# Fitting a helical minibinder to a DUF306 protein

A protein surface that mixes aromatic rings with acidic side chains and exposed loop backbone poses a chemical problem. A binder must fit closely against the nonpolar parts while replacing the hydrogen bonds that any buried polar group would otherwise make with water. The target here, a DUF306 domain-containing protein from Cellulomonas, presented such a surface.

Target sequence: MRAGARAHGIRRAVRAGGAAATVLVVAACGTDSEAGFGMPTQQSVGQVPGERSDVEGVLRVEANGCFTLELDDGTRPWVVWPAGTTMDAEAAVLGTTRATDGDRLAGRGVLVDASALPGWENADSYAHAFGAFCDAEAVGVVALDEVDRR

The starting design was a 71-residue minibinder with no reliably predicted position on the target.

Starting sequence: NEFKKKIKKMTEEELLKEARRLFREMYELDRRIQENPGTEEAEEAKKKFREANREFRVYHEEFKRQEREAQ

Predicted complex (target, then binder):
Amino acid sequence: MRAGARAHGIRRAVRAGGAAATVLVVAACGTDSEAGFGMPTQQSVGQVPGERSDVEGVLRVEANGCFTLELDDGTRPWVVWPAGTTMDAEAAVLGTTRATDGDRLAGRGVLVDASALPGWENADSYAHAFGAFCDAEAVGVVALDEVDRR
Amino acid sequence: NEFKKKIKKMTEEELLKEARRLFREMYELDRRIQENPGTEEAEEAKKKFREANREFRVYHEEFKRQEREAQ
């Protein structure tokens, strides 16, 4: 499932182009385009500053592939993961923890506006480009130091 | 011009596909920059990153425009 908006009946949506559907569909199962797409971590984006607190929410995988954390107040800040977090298909993986859309996460981190991201003033920085792609200006950022699935 | 005309005709799914492709390219270029700081390879990768980011912003802005119209 690429994004939360996908319906069950269309899980095999790679039929556009039509030609080598069977071969391309098989290649999508663990080596597909989402693996290695880019995991926004406090290593790749940069260390996000601010006072840490406990954070908890429901992980969401947006239609564009961005991870957001749906908080109890209904907001969905963009997630910047701990260093070492990787992406496997549509899951975030850190150590033995594997988290997908709909999983409840708990951990420690910081909630900031996008403008607090390292290098935000430079529109060509990785943090700005990634944050803009994931609507961080509108939804804010939650940077996680620690995270576990409940 | 021709690029803008192409963009206006793209569906939401097509725009996302192109934005994701460019974002993967940017991710890989950033990795090369961080692995080889201060080298000529890193400077070339920064240039390519800026070029990819400009195109990415065009697709992303059109995607957001279409999202607003669907509301």

All structures and effects on binding were computed rather than measured, and may be mistaken. Each variant was made from the best design so far, called the parent, and compared with it.

## Arg57→His

Arg57→His, in the binder's third helix, was predicted to be neutral. Neither the long, cationic arginine nor the shorter histidine gave a dependable model of the complex, so there were no contacts to compare. The parent kept Arg57.

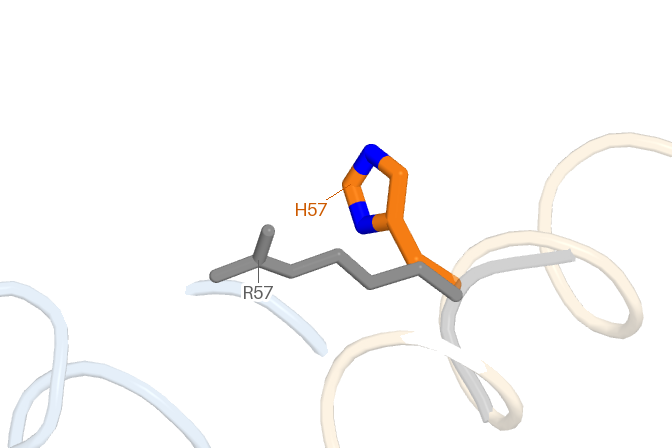
Arg57→His, with the old binder laid onto the new pose and no target residue near enough to draw; close-ups show old side chains in gray, new ones in orange and target residues in blue. Each close-up shows one of several predicted models, with close polar atoms joined by dashes; the text follows the consensus of the predictions, so the two can differ.

## Arg50→Lys

The substitution Arg50→Lys, also in helix 3, was computed to be favorable. The binder now took up a defined position, with Lys50 resting against target Asp124. Both side chains are positive, so lysine's slimmer tip may simply have fitted better beside this acidic loop. This variant became the parent.

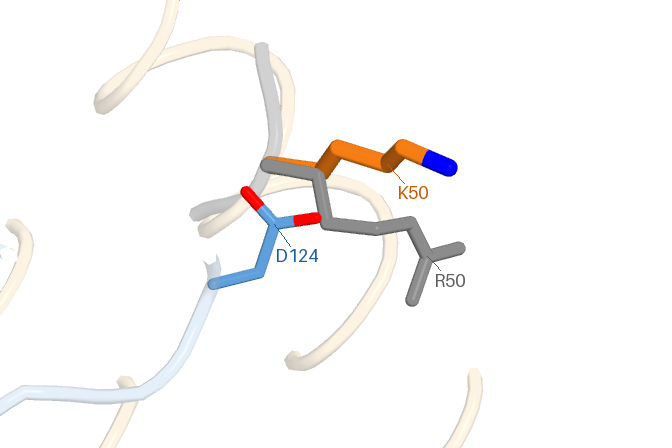
Arg50→Lys with target Asp124.

## Arg31→Gln

In helix 2, Arg31→Gln made no appreciable difference to the prediction. Neither residue held a lasting contact with the target, which suggested that the positive charge here mattered little. Arg31 stayed.

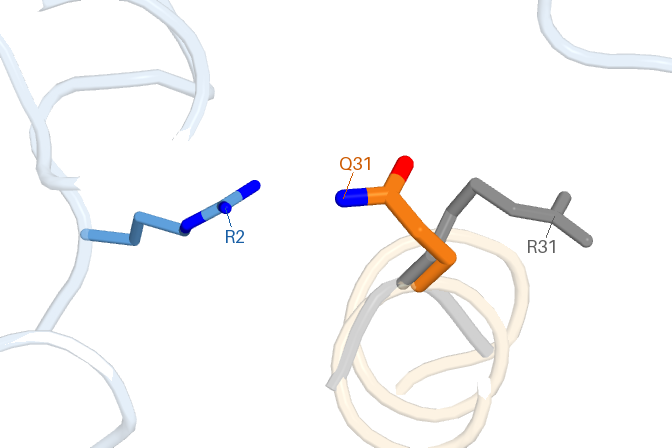
Arg31→Gln with target Arg2, the old binder laid onto the new pose.

## Phe23→Tyr, Met26→Arg, Glu28→Asn and Phe63→Leu

Together, Phe23→Tyr, Met26→Arg, Glu28→Asn and Phe63→Leu were predicted to be strongly deleterious, and the binder could no longer be placed reliably. In the parent's helix 2, Phe23 had nestled among target Phe37, Tyr126, Ala129, Phe130 and Phe133, while Met26 grazed target Tyr126 and Ala129. The other two positions had no persistent contacts.

Bringing a hydroxyl and a charge into this largely nonpolar patch probably carried a desolvation cost, although no single substitution could be blamed. All were discarded.

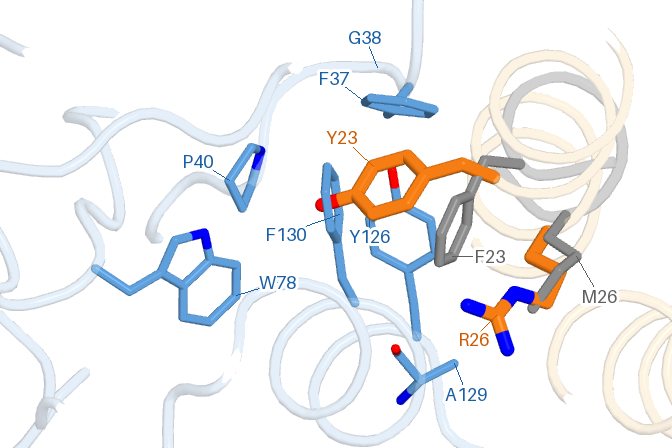
Phe23→Tyr and Met26→Arg laid onto the parent's pose, with target residues including Phe37, Tyr126, Ala129 and Phe130.

## Arg24→Gly, Glu25→Gln, Glu35→Asp and Phe63→Tyr

The combination of Arg24→Gly, Glu25→Gln, Glu35→Asp and Phe63→Tyr was predicted to be beneficial. Where Phe63 in helix 3 had lacked a steady partner, Tyr63 lay against target Asn64 and hydrogen-bonded to its backbone. In helix 2, Arg24 had brushed target Glu34 and Gly36, whereas Gly24 brushed only Gly36. Binder positions 25 and 35 remained unengaged.

The binder also shifted, bringing its Tyr27, Phe56 and Tyr59 against target Gly36, Ala129 and Phe133, respectively, while its Phe23 left Ala129. The new tyrosine hydroxyl offered a plausible explanation for the gain, but its effect was not isolated. All four substitutions were carried forward.

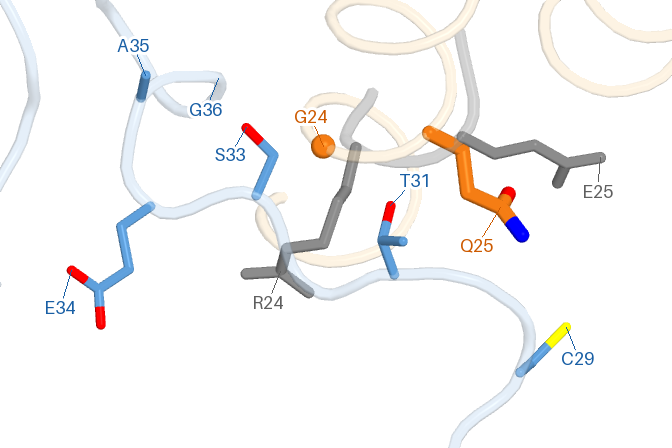
Arg24→Gly and Glu25→Gln with target residues including Glu34, Ala35 and Gly36.

## Phe49→Tyr, Asn53→Gln, Phe56→Gly and Tyr63→Trp

Changing helix 3 with Phe49→Tyr, Asn53→Gln, Phe56→Gly and Tyr63→Trp was computed to be highly unfavorable, leaving no trustworthy binding mode. Binder Phe49 had covered target Asp124, Ser125 and Tyr126, and Asn53 had hydrogen-bonded to target Asp124 and the Ala123 backbone. Farther along, Phe56 had leaned on target Ala129 and Phe133, and Tyr63 had engaged target Asn64.

Much of one binding face was thus altered at once. Glycine would both remove a ring and make the helix less stable, but any of the changes could have contributed. The parent was retained.

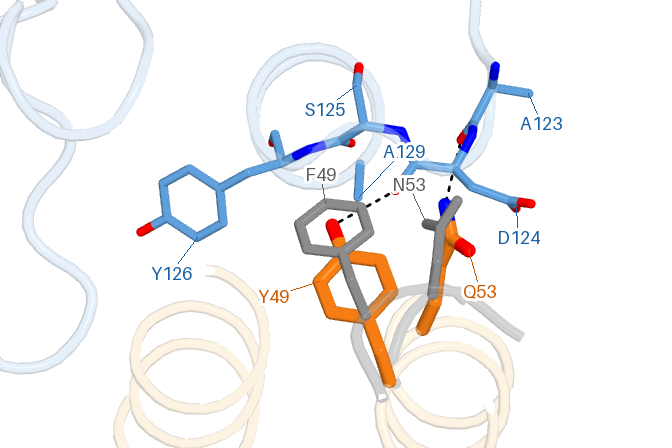
Phe49→Tyr and Asn53→Gln with target Ala123, Asp124, Ser125, Tyr126 and Ala129.

## Leu16→Ile, Ala19→Asp, Phe49→Tyr and Tyr63→Asp

A severely deleterious effect was predicted for Leu16→Ile, Ala19→Asp, Phe49→Tyr and Tyr63→Asp, and the binder's position became uncertain. In helix 2, Leu16 had rested on target Phe37 and Ala19 had just reached it. Asp19 may have put a carboxylate beside that nonpolar ring, while Asp63 was probably unable to reproduce tyrosine's hydrogen bond to target Asn64. These effects could not be separated from those of Ile16 and Tyr49, and the set was dropped.

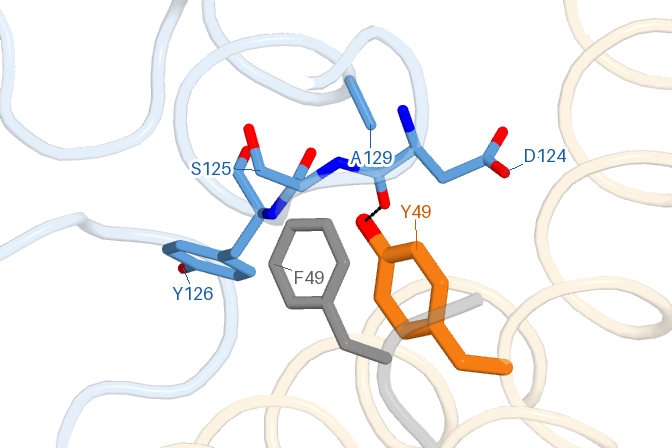
Phe49→Tyr with target Asp124, Ser125, Tyr126 and Ala129.

## Glu28→Arg

The charge reversal Glu28→Arg in helix 2 was predicted to be neutral. Glutamate had made no steady contact, and arginine only skimmed target Ala35 and Gly36. As the binder moved, its Phe23 regained target Ala129, its Tyr27 traded target Gly36 for Gly38, and its Tyr63 lost the hydrogen bond to target Asn64. Gains and losses may have offset one another. Glu28 was kept.

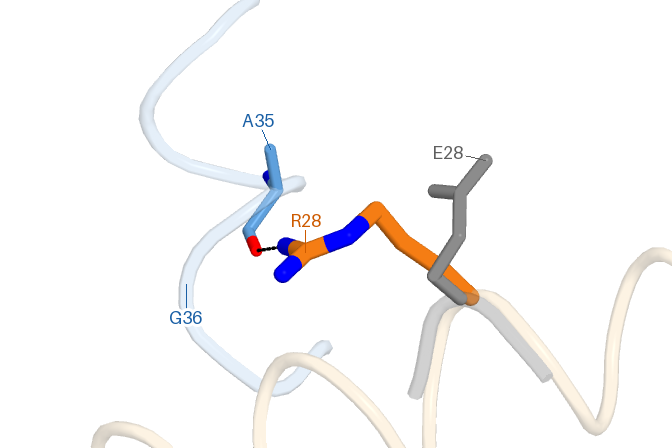
Glu28→Arg with target Ala35 and Gly36, the old binder laid onto the new pose.

## Asn53→Gln

On its own, Asn53→Gln was computed to be strongly unfavorable. Asparagine had hydrogen-bonded to both target Asp124 and the backbone of target Ala123, but with glutamine no convincing complex emerged.

The two residues carry the same amide and differ by one methylene. Hydrogen bonds depend closely on distance and angle, so the longer chain probably could not present its amide to the same partners. This substitution might also have sufficed to explain the earlier loss in the combination that included it. Asn53 remained.

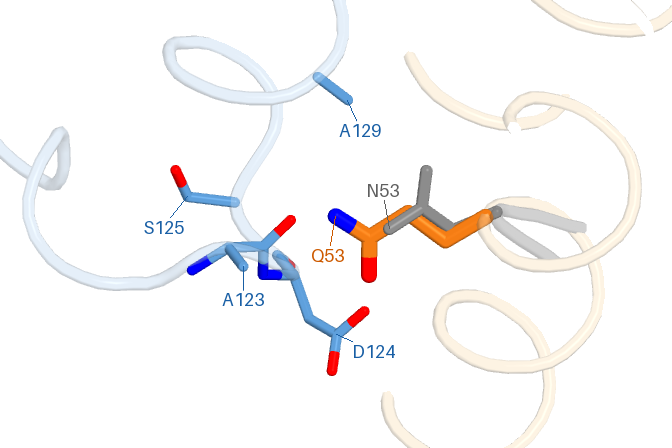
Asn53→Gln laid onto the parent's pose, with target Ala123, Asp124, Ser125 and Ala129.

## Phe23→Tyr, Tyr27→Asp, Gln34→Asn and Phe49→Trp

The variant carrying Phe23→Tyr, Tyr27→Asp, Gln34→Asn and Phe49→Trp was predicted to be deleterious. Tyr23 kept target Phe37 and Phe130 and gained Gly38, but lost Gly36 and Phe133. Asp27 gave up target Ala35 and Gly36 while forming hydrogen bonds to target Tyr126 and the Met39 backbone. Trp49 extended its reach to target Ala129, and binder position 34 still only grazed target Gln43.

In the shifted complex, binder Met26 and Phe56 met target Phe130, but Phe56 left target Ala129 and Tyr63 lost its hydrogen bond. The new polar contacts apparently did not repay the cost of this rearrangement, and the parent stood.

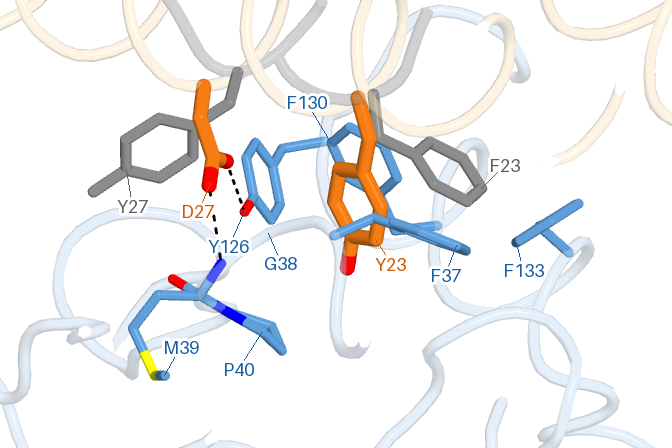
Phe23→Tyr and Tyr27→Asp with target residues including Phe37, Met39, Tyr126, Phe130 and Phe133.

## Leu16→Asn, Arg20→Ala, Phe49→Tyr and Phe56→Tyr

Leu16→Asn, Arg20→Ala, Phe49→Tyr and Phe56→Tyr were jointly computed to be very unfavorable. Leu16 and Arg20 had both pressed against target Phe37, whereas Asn16 merely brushed target Ala63 and Asn64, and Ala20 scarcely reached the ring. The new tyrosines hydrogen-bonded to the target backbone, Tyr49 at Asp124 and Tyr126, and Tyr56 at Ala129.

However, the binder shifted, its Asn53 lost its hydrogen bonds, and its Lys50 parted from target Asp124. Satisfying the new hydroxyls may have drawn helix 3 out of position, although the reduced packing from helix 2 was also a possible cause. None of these substitutions was kept.

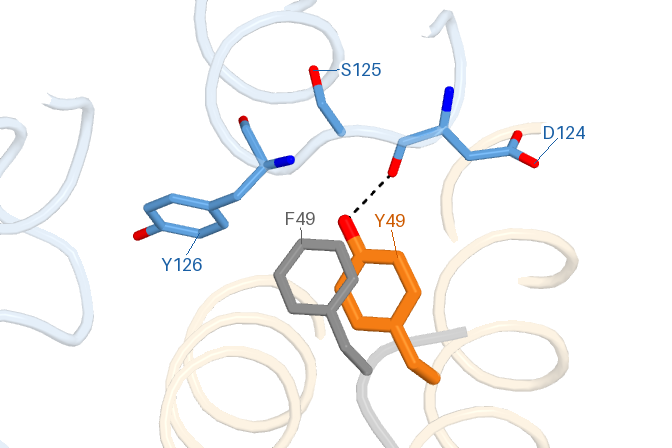
Phe49→Tyr with target Asp124, Ser125 and Tyr126.

## Met26→Asp

Met26→Asp was predicted to be highly deleterious, leaving the binder without a well-defined placement. Methionine had only lightly touched target Tyr126 and Ala129, but a light contact need not mean a tolerant position. Aspartate is costly to shield from water and forms helices poorly, and either property could have mattered here. The parent kept Met26.

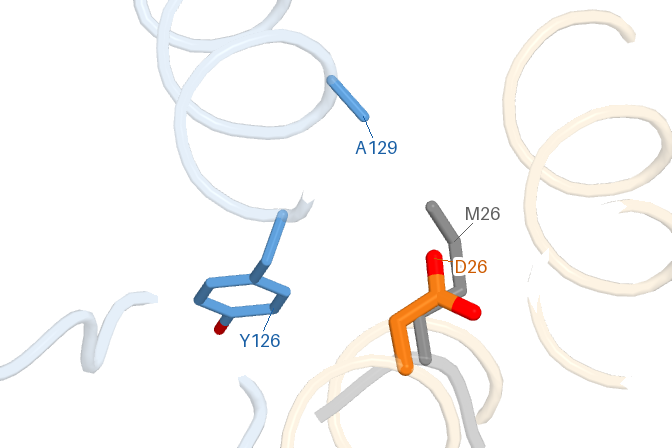
Met26→Asp laid onto the parent's pose, with target Tyr126 and Ala129.

## Tyr27→Gly

Removing a helix 2 side chain with Tyr27→Gly was computed to be favorable. Tyrosine had lain against target Ala35, Gly36 and Tyr126, while glycine made only glancing contact with Tyr126. The binder resettled, with its Ala19 on target Phe133, Phe23 on target Ala129 and His60 on target Ala132. In exchange, Phe23 left target Phe37, and Phe49 left target Asp124 and Ser125.

The bulky ring may have prevented a better seating on the target helix. Aspartate had also shortened this side chain, but with a charge and alongside other substitutions. Gly27 passed into the new parent.

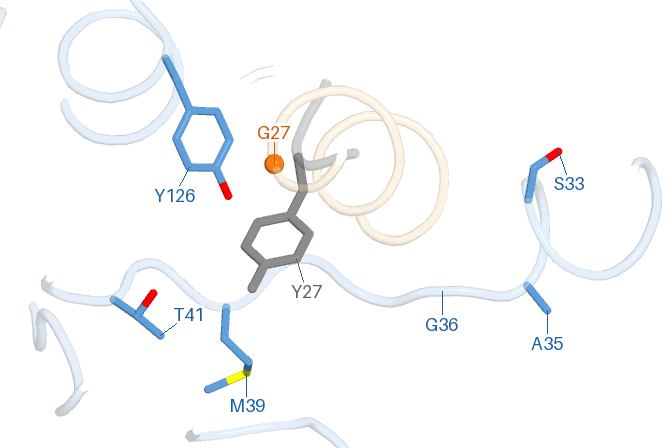
Tyr27→Gly with target residues including Ala35, Gly36 and Tyr126.

## Phe23→Leu

A beneficial effect was predicted for Phe23→Leu. Leucine preserved the contacts with target Ala129, Phe130 and Phe133 and added target Phe37. With the accompanying shift, binder Leu16 and Arg20 reached target Phe133, and Arg20 hydrogen-bonded to the backbone of target Asn64. Arg20 gave up a salt bridge to target Glu90, and binder Ala19 and Tyr59 left target Phe133.

Being smaller and more flexible, yet still nonpolar, leucine probably fitted among the target's rings more easily than another ring did. This variant became the parent.

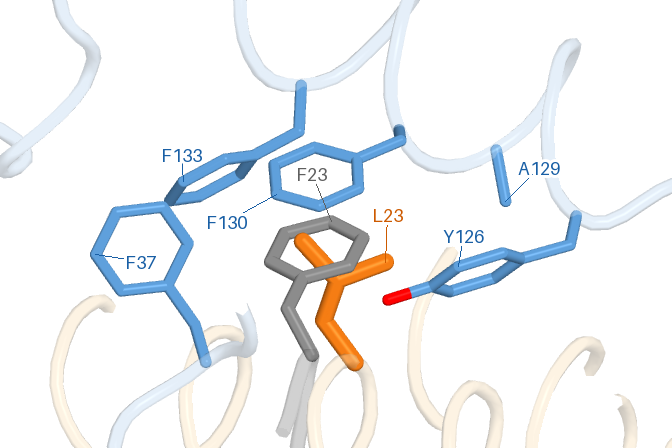
Phe23→Leu with target Phe37, Tyr126, Ala129, Phe130 and Phe133.

## Arg20→Val, Leu23→Phe, Asn53→Arg and Phe56→Leu

Combining Arg20→Val, Leu23→Phe, Asn53→Arg and Phe56→Leu was computed to be sharply unfavorable, and the complex could not be modelled with confidence. Valine's side chain could not replace arginine's hydrogen bond to target Asn64, and Phe23 reversed the preceding gain. Arg53 was probably too long for the site at target Ala123 and Asp124, while Leu56 offered less surface to target Ala129 and Phe133. Their separate contributions were unknown, and the parent was unchanged.

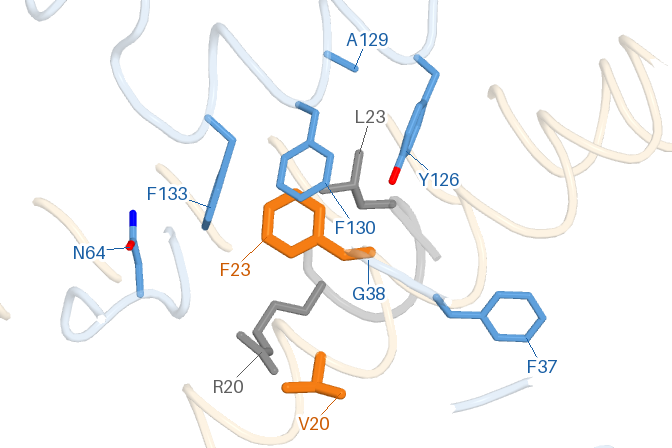
Leu23→Phe and Arg20→Val with target residues including Phe37, Asn64, Phe130 and Phe133.

## Arg21→Asn

For Arg21→Asn in helix 2, the predicted effect was neutral. Neither side chain engaged the target steadily, unlike the adjacent Arg20, consistent with neighboring residues in a helix pointing in different directions. Arg21 was retained.

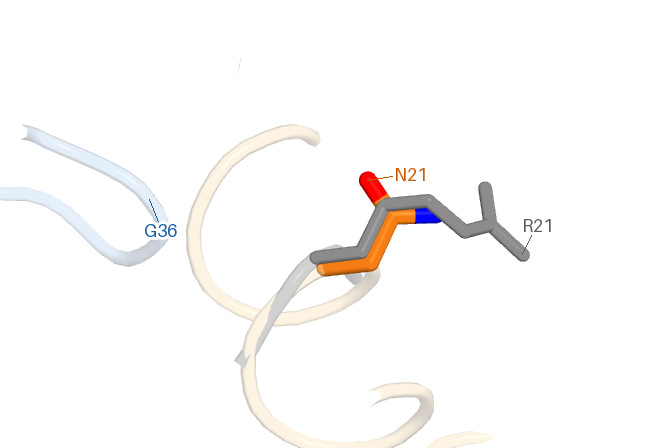
Arg21→Asn with target Gly36.

## What this target wants from a binder

The best design overall was the Phe23→Leu variant, which also carried Arg24→Gly, Glu25→Gln, Tyr27→Gly, Glu35→Asp, Arg50→Lys and Phe63→Tyr. It was computed to be far more favorable than the start, with a confidently predicted interface.

Final sequence: NEFKKKIKKMTEEELLKEARRLLGQMGELDRRIQDNPGTEEAEEAKKKFKEANREFRVYHEEYKRQEREAQ

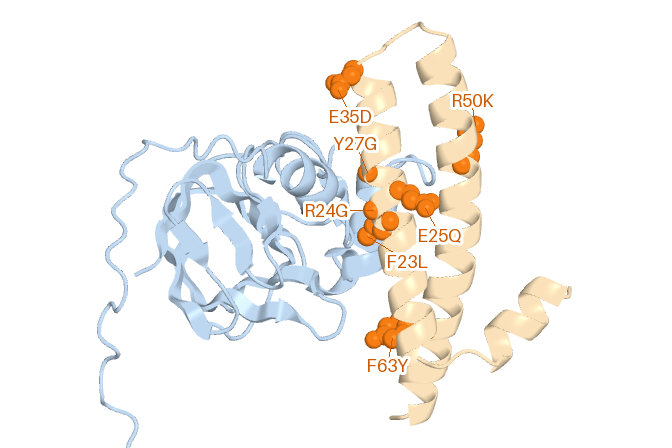
The final complex, with the target in pale blue, the binder in pale orange and side chains that differ from the start as orange spheres.

The predictions favored nonpolar packing over target Phe37, Tyr126, Ala129, Phe130 and Phe133. Binder Leu16, Leu23, Met26 and Phe56 supplied much of it, with Asp30 also touching target Tyr126 and His60 touching target Phe133. Smaller was sometimes better, as leucine was preferred to phenylalanine at binder position 23, and glycine to tyrosine at 27.

Around that patch, the models favored polar side chains of suitable reach. The clearest case was the short amide of binder Asn53 at target Ala123 and Asp124, with binder Phe49 and Lys50 lying against the same loop. Binder Arg57 and Arg20 hydrogen-bonded to the target backbone at Ala123 and Asn64, respectively, and binder Lys64 formed a salt bridge with target Asp135. Binder Tyr63 was no longer among the main contacts.

The predictions argued most directly against lengthening binder Asn53 or placing aspartate at position 26. Tyrosine at 23 or 49 appeared only in unfavorable combinations, so it warranted caution without being individually implicated. Extra hydrogen bonds brought no net predicted benefit in the variants that gave up both established packing and existing hydrogen bonds at the target's aromatic patch and neighboring loops.